# Designing a nanobody against a phage tail assembly chaperone

Target, the Bradyrhizobium phage tail assembly chaperone TAC: MQLATFALQLGDSDRTYVLRPTLRAAFHLHRKYGFAALYEAVREGSFTAIMDLITATSADVPIASMQSVLDAREQLLEFVLILSGARTSSTDKPVSGRPMPFDEYFAQLFQIGTGWLGWAPADVWDATISEILNAQQGRMAMLKAIFGSGRDDQEEGGLDSVRDKLNAIGDLNVHSLGAM

Starting nanobody: QVQLQESGGGLVQAGGSLRLSCAASERLDNLATVGWFRQGPGKEREFAAAIIRIFSPTYYADSVKGRFTISRDNDKNTVYLQMNSLKPDDTAVYYCAAHEGVSVTRLRSPNFYAYWGQGTQVTVSS

Predicted starting complex, target first:
């Protein structure tokens, strides 16, 4: 599943290291550095920042020369963008059209995971931002298929029209999530 | 469909400056990576500069680093390439290109970009 992991290739190793950009890692690294500062630290070759990034996101500690890690900086810069929630494909939809502080963004992701998706908190922390957003998109598509595949909202009849109006009152409560 | 329109090309003496503009038909907020490429006479299209929306990092080909500056102005829906200290070797058709997503490792490759402008001619006389 390419949605959940990032493959890091180091030049002095025939091994591919797998980095998992979990919500927990994103939250931790953002609180420690701020994503913009983390990005610049990695770009400038800070070995401490690079190793913090790798150790927060990988179960396997890489055994590699300092130079091979520094040579992989552009891979790691791309990974920082992914960790911050950037899309890497033109087919991915933006989550929101408006910028927001990262702390607010993390809170919304946690609410999506625990509230909308019904996942346990530990599962949300260990999920990637991409997994949470794709699961939300899948839940929205399922709800559209269930409720949108019924009778047309424009359809009208006498007693059925009254029921539709009462159901619309209930739908106002559901429509608070507009993205559904 | 995103459409990109370059402007600001022309004839300039060596040592001079030009500013190229790339106007987008969609809001720049939807174009996470914007780049400039150039194709000189008898040469392949080559990377010049790129900017990513998130954190606004910029990238430059070694041949233009320190002389060219890429920037974006979301209010004007436009990306700029400020070209200073121009040399005759900078003579080329300059193309604006964009992609809705990001890739640090691919942003120098023309094959990464989904949308292209028609190009604007820059000619630097000796």
């Amino acid at each position: 599943m390419q949605l959940a992991t990032f493959a890091l290739q180091l030049g002095d190793s025939d091994r591919t290291y797998v980095l998992r950009p979990t919500l927990r890692a994103a939250f931790h690294l953002h609180r420690k550095y701020g994503f913009a500062a983390l990005y610049e630290a990695v770009r400038e070759g800070s070995f401490t920042a690079i190793m913090d990034l790798i150790t927060a996101t990988s179960a396997d500690v890489p055994i590699a020369s300092m130079q091979s890690v520094l040579d992989a900086r552009e891979q790691l810069l791309e990974f920082v963008l992914i960790l911050s929630g950037a899309r890497t494909s033109s087919t991915d939809k933006p989550v929101s059209g408006r910028p927001m502080p990262f702390d607010e963004y993390f809170a919304q992701l946690f609410q999506i995971g625990t509230g909308w998706l019904g996942w346990a908190p530990a599962d949300v922390w260990d999920a990637t931002i991409s997994e949470i957003l794709n699961a939300q998109q899948g839940r929205m598509a399922m709800l559209k298929a269930i409720f949108g595949s019924g009778r047309d909202d424009q359809e009208e009849g006498g007693l059925d029209s009254v029921r539709d109006k009462l159901n619309a009152i209930g739908d106002l409560n559901v429509h608070s999530l507009g993205a559904m | 469909q995103v459409q990109l329109q370059e402007s600001g090309g022309g004839l300039v003496q060596a040592g001079g400056s030009l500013r190229l503009s790339c106007a987008a038909s969609e809001r720049l907020d939807n174009l996470a990576t914007v780049g400039w490429f150039r194709q000189g006479p008898g040469k392949e299209r080559e990377f010049a500069a790129a900017i990513i929306r998130i954190f606004s990092p910029t990238y430059y080909a070694d041949s233009v680093k320190g002389r060219f500056t890429i920037s974006r102005d979301n209010d004007k829906n436009t990306v700029y390439l400020q070209m200073n200290s121009l040399k005759p070797d900078d003579t080329a058709v300059y193309y604006c290109a964009a992609h809705e997503g990001v890739s640090v490792t691919r942003l120098r490759s023309p094959n990464f970009y989904a949308y292209w402008g028609q190009g604007t001619q820059v000619t630097v006389s000796s």

The site combines the target's helical residues around Tyr39 and from Glu74 to Leu81 with a loop running on from Ala86. The binder reaches it through CDR2 (positions 52–59 here) and CDR3 (99–108). Numbering is sequential along each chain, with no antibody scheme. All structures and outcomes are computed predictions, untested by experiment.

## Round 1

Binder Ile54 rests on target Leu81 and Ala86, while binder Glu100 meets target Ser90 and binder Ser103 grazes target Glu78. What do Ile54Lys, Glu100Arg and Ser103Asn do to binding?

Prediction: They weaken it greatly.

No reliable pose emerges. Charge against a nonpolar patch may be costly, but lysine is not tested alone.

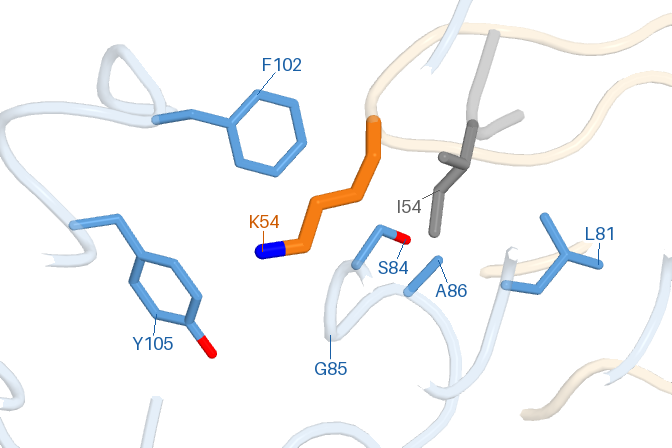
Ile54Lys near target Leu81 and Ala86, with the old side chain gray, the new orange and target residues blue. In every panel, a dashed line is a polar contact in that particular model; the text follows the consensus of the predictions, so the two can differ.

## Round 2

Binder His99 touches target Ser90, and binder Gly101 skims target Arg87 and Thr88. Binder Val102 contacts target Leu81 and hydrogen-bonds to Arg87, backbone to backbone. Which binds more strongly, the running best or a variant with His99Tyr, Gly101Gln and Val102Leu?

Prediction: Neither; they look equivalent.

The binder shifts. Tyr99 finds no stable partner, Gln101 skims Thr88, and Leu102 keeps Leu81 without the backbone bond. Retaining that nonpolar contact may suffice.

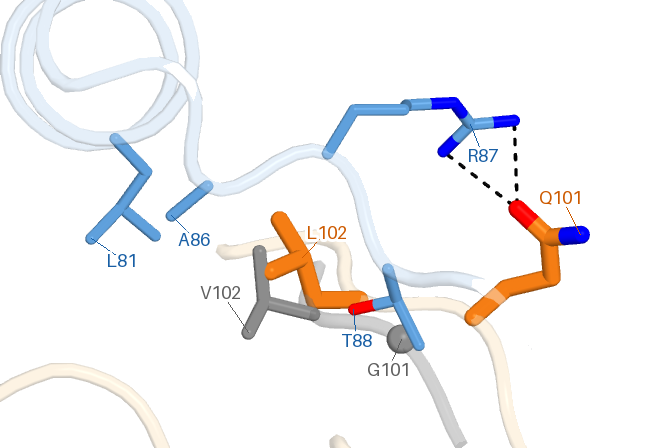
Val102Leu and Gly101Gln beside target Leu81, Arg87 and Thr88.

## Round 3

Binder Ile54 lies against target Leu81 and Ala86. Binder Pro57 leans on target Tyr39, to which binder Tyr59 hydrogen-bonds. Do Ile54Val, Pro57Gly and Tyr59Thr make a weaker binder?

Prediction: Yes, far weaker.

The binder's placement becomes uncertain. Shrinking all these side chains probably strips away packing, and glycine may loosen CDR2.

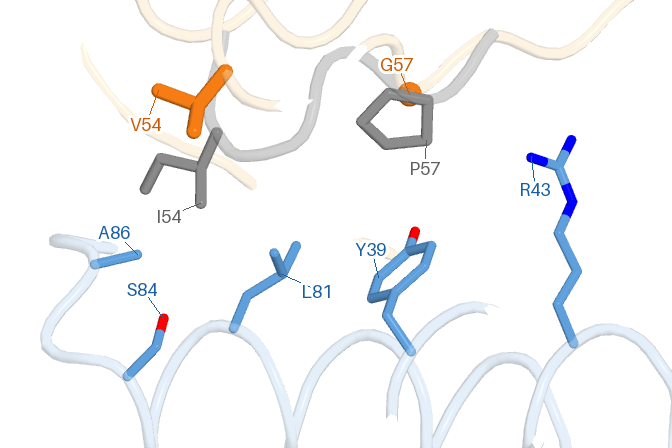
Ile54Val and Pro57Gly overlaid on the earlier pose, near target Tyr39 and Leu81.

## Round 4

Binder Pro57 sits against target Tyr39. Does the Pro57Arg variant hold on as well as before?

Prediction: No, much less well.

There is no trustworthy pose. Proline may brace the loop, and arginine would bring positive charge near target Arg43.

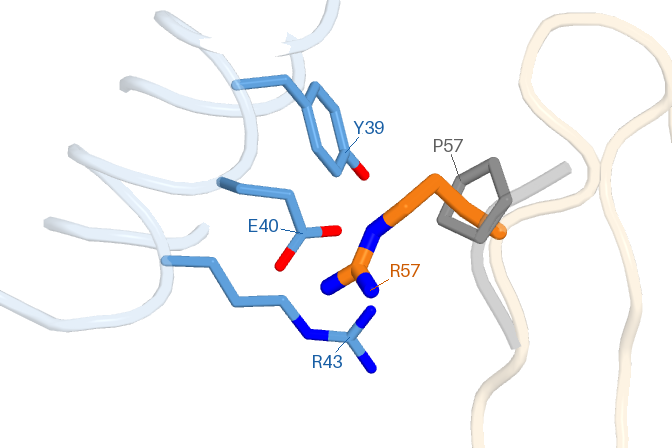
Pro57Arg overlaid on the earlier pose, with target Tyr39, Glu40 and Arg43.

## Round 5

Binder Glu100 meets target Ser90, and binder Gly101 skims target Arg87 and Thr88. Binder Thr105 touches target Glu74 and hydrogen-bonds to Glu78 through side chain and backbone. Good or bad for binding: Glu100Arg, Gly101Glu and Thr105Leu?

Prediction: Good. These replacements enter the running best.

Leu105 keeps the backbone bond and lies across target Glu74, Gln75 and Glu78, while binder Val102 gains packing against target Arg87. Arg100 only grazes target Thr91, and Glu101 has no lasting contact. Leucine covering the carbon stems of polar side chains is a plausible cause, though it is not isolated.

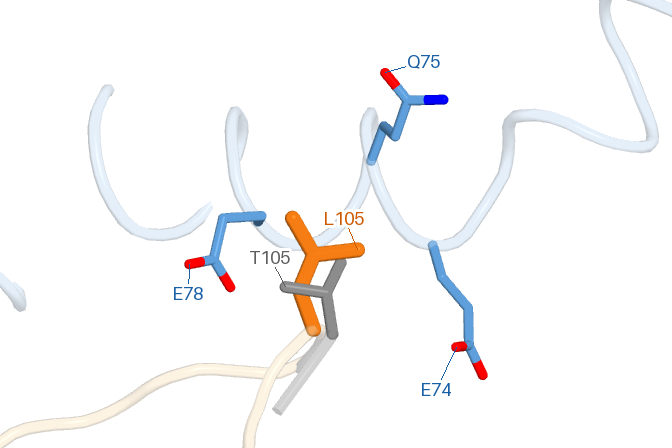
Thr105Leu against target Glu74, Gln75 and Glu78.

## Round 6

Binder Phe55 nestles among target Phe35, Ala36, Tyr39, Leu81 and Phe102, and binder Pro57 adjoins Tyr39. Binder Val104 contacts target Glu74, Leu77 and Glu78, its backbone bonding to Glu78. Do Phe55Lys, Pro57Ile and Val104Tyr help, hurt or leave binding alone?

Prediction: They hurt badly.

No dependable pose remains. Lysine could misfit the greasy pocket and tyrosine could crowd the helix; their shares cannot be separated.

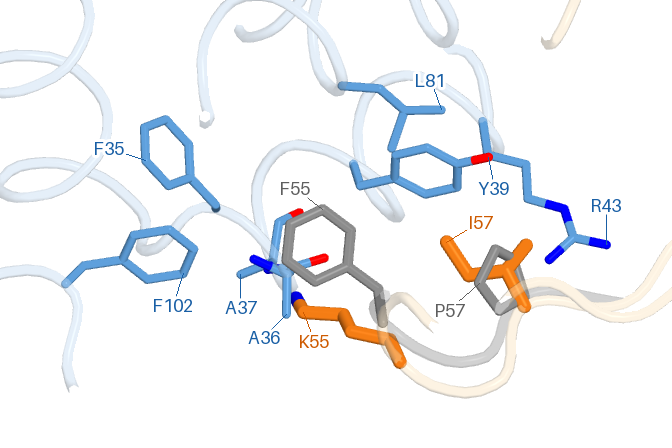
Phe55Lys and Pro57Ile overlaid on the earlier pose, among target Phe35, Tyr39 and Leu81.

## Round 7

Binder Val104 fits against target Glu74, Leu77 and Glu78. What does Val104Asn do to binding?

Prediction: It weakens binding sharply.

The complex has no convincing arrangement. Asparagine is similar in size, so its polar amide probably suits Leu77 poorly.

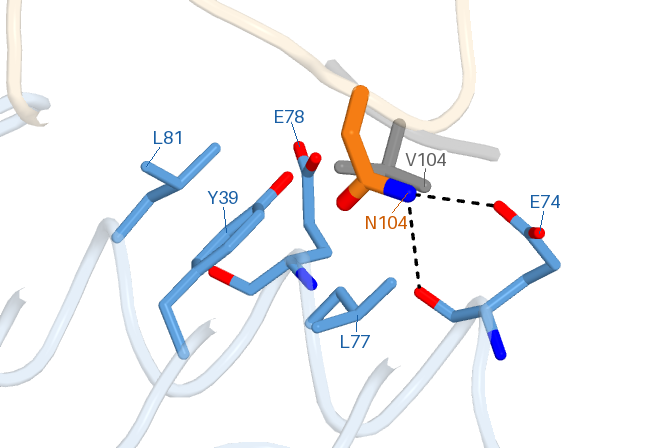
Val104Asn near target Glu74, Leu77 and Glu78.

## Round 8

Binder Pro57 rests on target Tyr39, binder Arg100 brushes target Thr91, and binder Ser103 now hydrogen-bonds to target Glu78. Rank Pro57Arg, Arg100His and Ser103Thr together against the running best: which binds more strongly?

Prediction: The running best does.

Arg57 keeps Tyr39 and forms a salt bridge with target Glu40, but sits near the like-charged Arg43. Thr103 keeps its bond, while His100 makes no regular contact. Binder Ile54 loses target Ala86 and binder Phe55 loses target Leu81, suggesting that disturbed CDR2 packing outweighs the salt bridge.

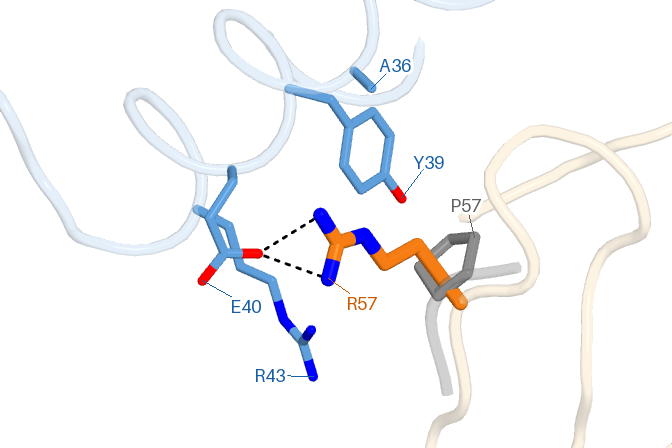
Pro57Arg beside target Tyr39, Glu40 and Arg43.

## Round 9

Binder Arg100 brushes target Thr91, binder Glu101 has no stable partner, and binder Leu105 covers target Glu74, Gln75 and Glu78. Do Arg100Leu, Glu101Thr and Leu105Asn make a weaker binder?

Prediction: Yes, weaker.

Thr101 settles along target residues 87–90 and Leu100 grazes Arg87, but Asn105 hardly reaches the helix. Binder Ser103 loses its Glu78 bond, and binder Val102 its Arg87 packing. The new loop contacts apparently cannot repay these losses.

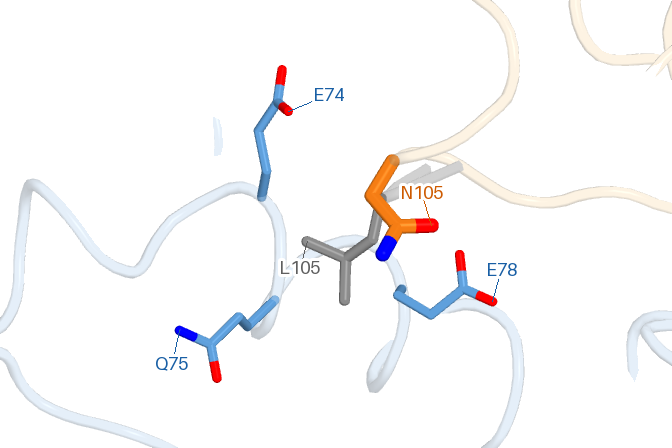
Leu105Asn near target Glu74, Gln75 and Glu78.

## Round 10

Binder Ser103 hydrogen-bonds to target Glu78. Does the Ser103Tyr variant hold on as well as before?

Prediction: No, less well.

Tyr103 lies against target Glu78 and Arg87 without that bond, and binder Leu105 loses packing on target Gln75 and Glu78. The bulky ring probably displaces its neighbour.

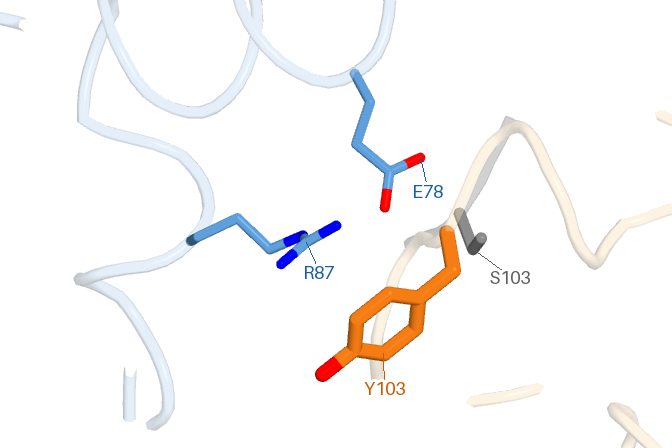
Ser103Tyr with target Glu78 and Arg87, the old binder overlaid on the new pose.

## Round 11

Binder Asn30, in CDR1, skims target Lys93 and Val95, and binder Arg100 skims target Thr91. Binder Val104 sits on target Glu74, Leu77 and Glu78. Good or bad for binding: Asn30Asp, Arg100Tyr and Val104Pro?

Prediction: Very bad.

Asp30 remains peripheral and Tyr100 reaches Lys93. Pro104 meets target Leu77, Glu78 and Leu81, but the backbone bonds from binder positions 104 and 105 to Glu78 vanish. Proline has no backbone NH to donate, making it the likeliest cause.

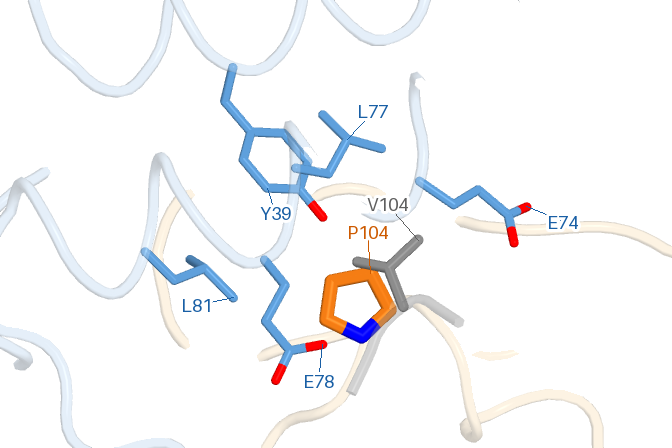
Val104Pro among target Leu77, Glu78 and Leu81.

## Round 12

Binder Val104 contacts target Glu74, Leu77 and Glu78. Rate Val104Leu: helps, hurts or neutral?

Prediction: It hurts severely.

No credible pose is found. Since leucine is also nonpolar, this spot seems to need valine's compact, branched shape as well as its chemistry.

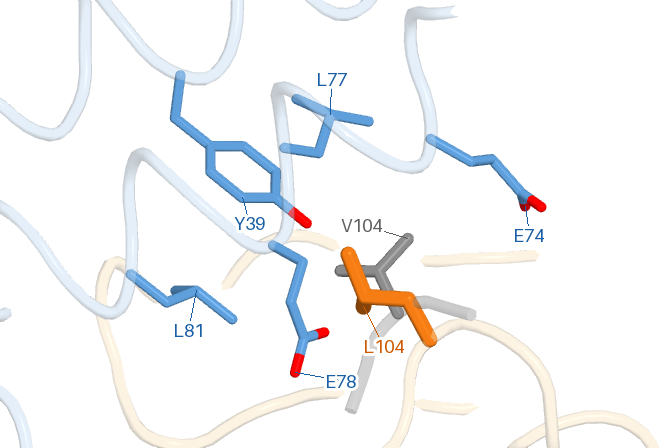
Val104Leu near target Tyr39, Leu77 and Glu78.

## Round 13

Binder Ile52 now only lightly touches target Tyr39 and Leu81. What does Ile52Leu do to binding?

Prediction: It strengthens binding, and the variant becomes the running best.

Leu52's own contacts stay faint, but binder Val104 gains target Tyr39 and binder Tyr59 gains target Arg43. The benefit may be indirect, with altered branching letting the loops settle. The Arg43 contact also appears in rounds 9–11, so it alone is not enough.

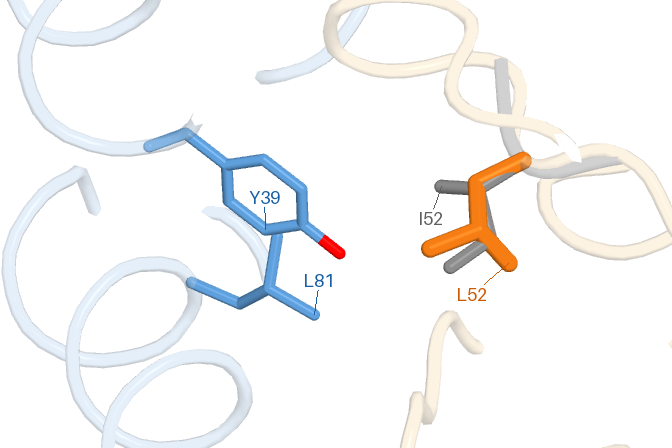
Ile52Leu with target Tyr39 and Leu81, the old binder overlaid on the new pose.

## Round 14

Binder Ala32, in CDR1, has no persistent target contact. Which binds more strongly, Ala32Gly or the running best?

Prediction: Neither stands out, so alanine stays.

Glycine makes no steady contact either; the methyl group seems dispensable.

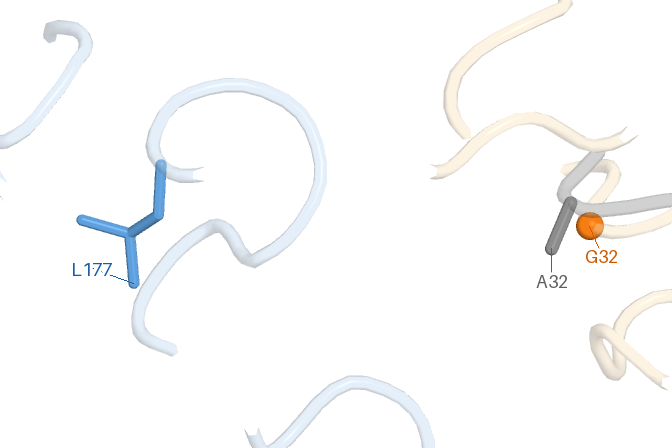
Ala32Gly with target Leu177.

## Round 15

Binder Leu107 has no regular partner on the target. Does Leu107Met make a weaker binder?

Prediction: No, binding is about the same, and leucine stays.

The pose shifts, but methionine also stays clear of the target, which probably explains the tolerance.

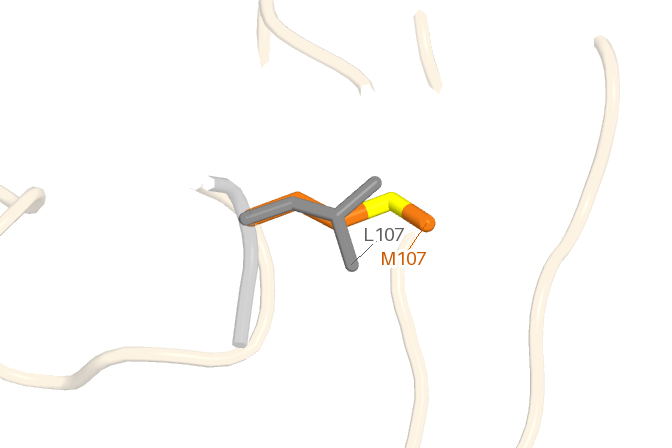
Leu107Met, with no target residue close enough to draw.

## What this target wants

The overall best, from round 13, is: QVQLQESGGGLVQAGGSLRLSCAASERLDNLATVGWFRQGPGKEREFAAAILRIFSPTYYADSVKGRFTISRDNDKNTVYLQMNSLKPDDTAVYYCAAHREVSVLRLRSPNFYAYWGQGTQVTVSS

It carries Ile52Leu, Glu100Arg, Gly101Glu and Thr105Leu. It is predicted to bind far better than the start, with a confidently modelled interface.

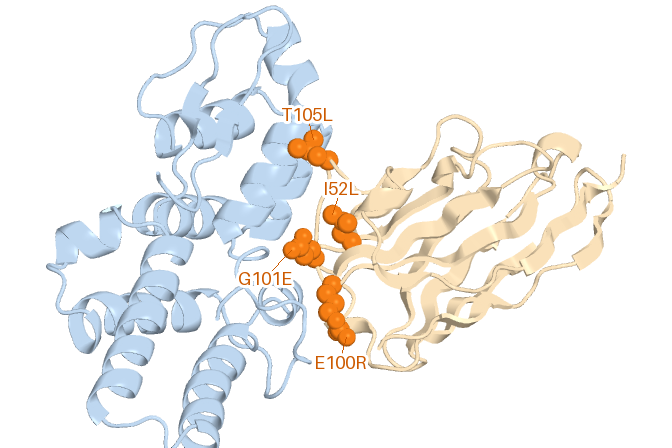
The final complex, with the target pale blue, the binder pale orange and side chains changed from the start as orange spheres.

In CDR2, the predictions favor nonpolar packing: leucine at 52, Ile54 against target Ala86, Phe55 in the pocket around target Phe35, and Pro57 against target Tyr39. Binder Tyr59 adds a hydrogen bond to Tyr39. Positions 54, 55 and 59 change only in combinations, so their individual needs are less certain.

In CDR3, they favor a nonpolar residue at 102 against target Leu81, a small hydrogen-bonding residue at 103, valine specifically at 104, and probably leucine at 105. Target Glu78 anchors this stretch, bonding to binder Ser103 and the backbone of 104 and 105. Binder Arg108, never varied, pairs with target Glu74.

The predictions argue against charge in the CDR2 packing positions, bulk at 103, and polar, larger or proline residues at 104. Binder positions 32 and 107 tolerate the modest replacements tried.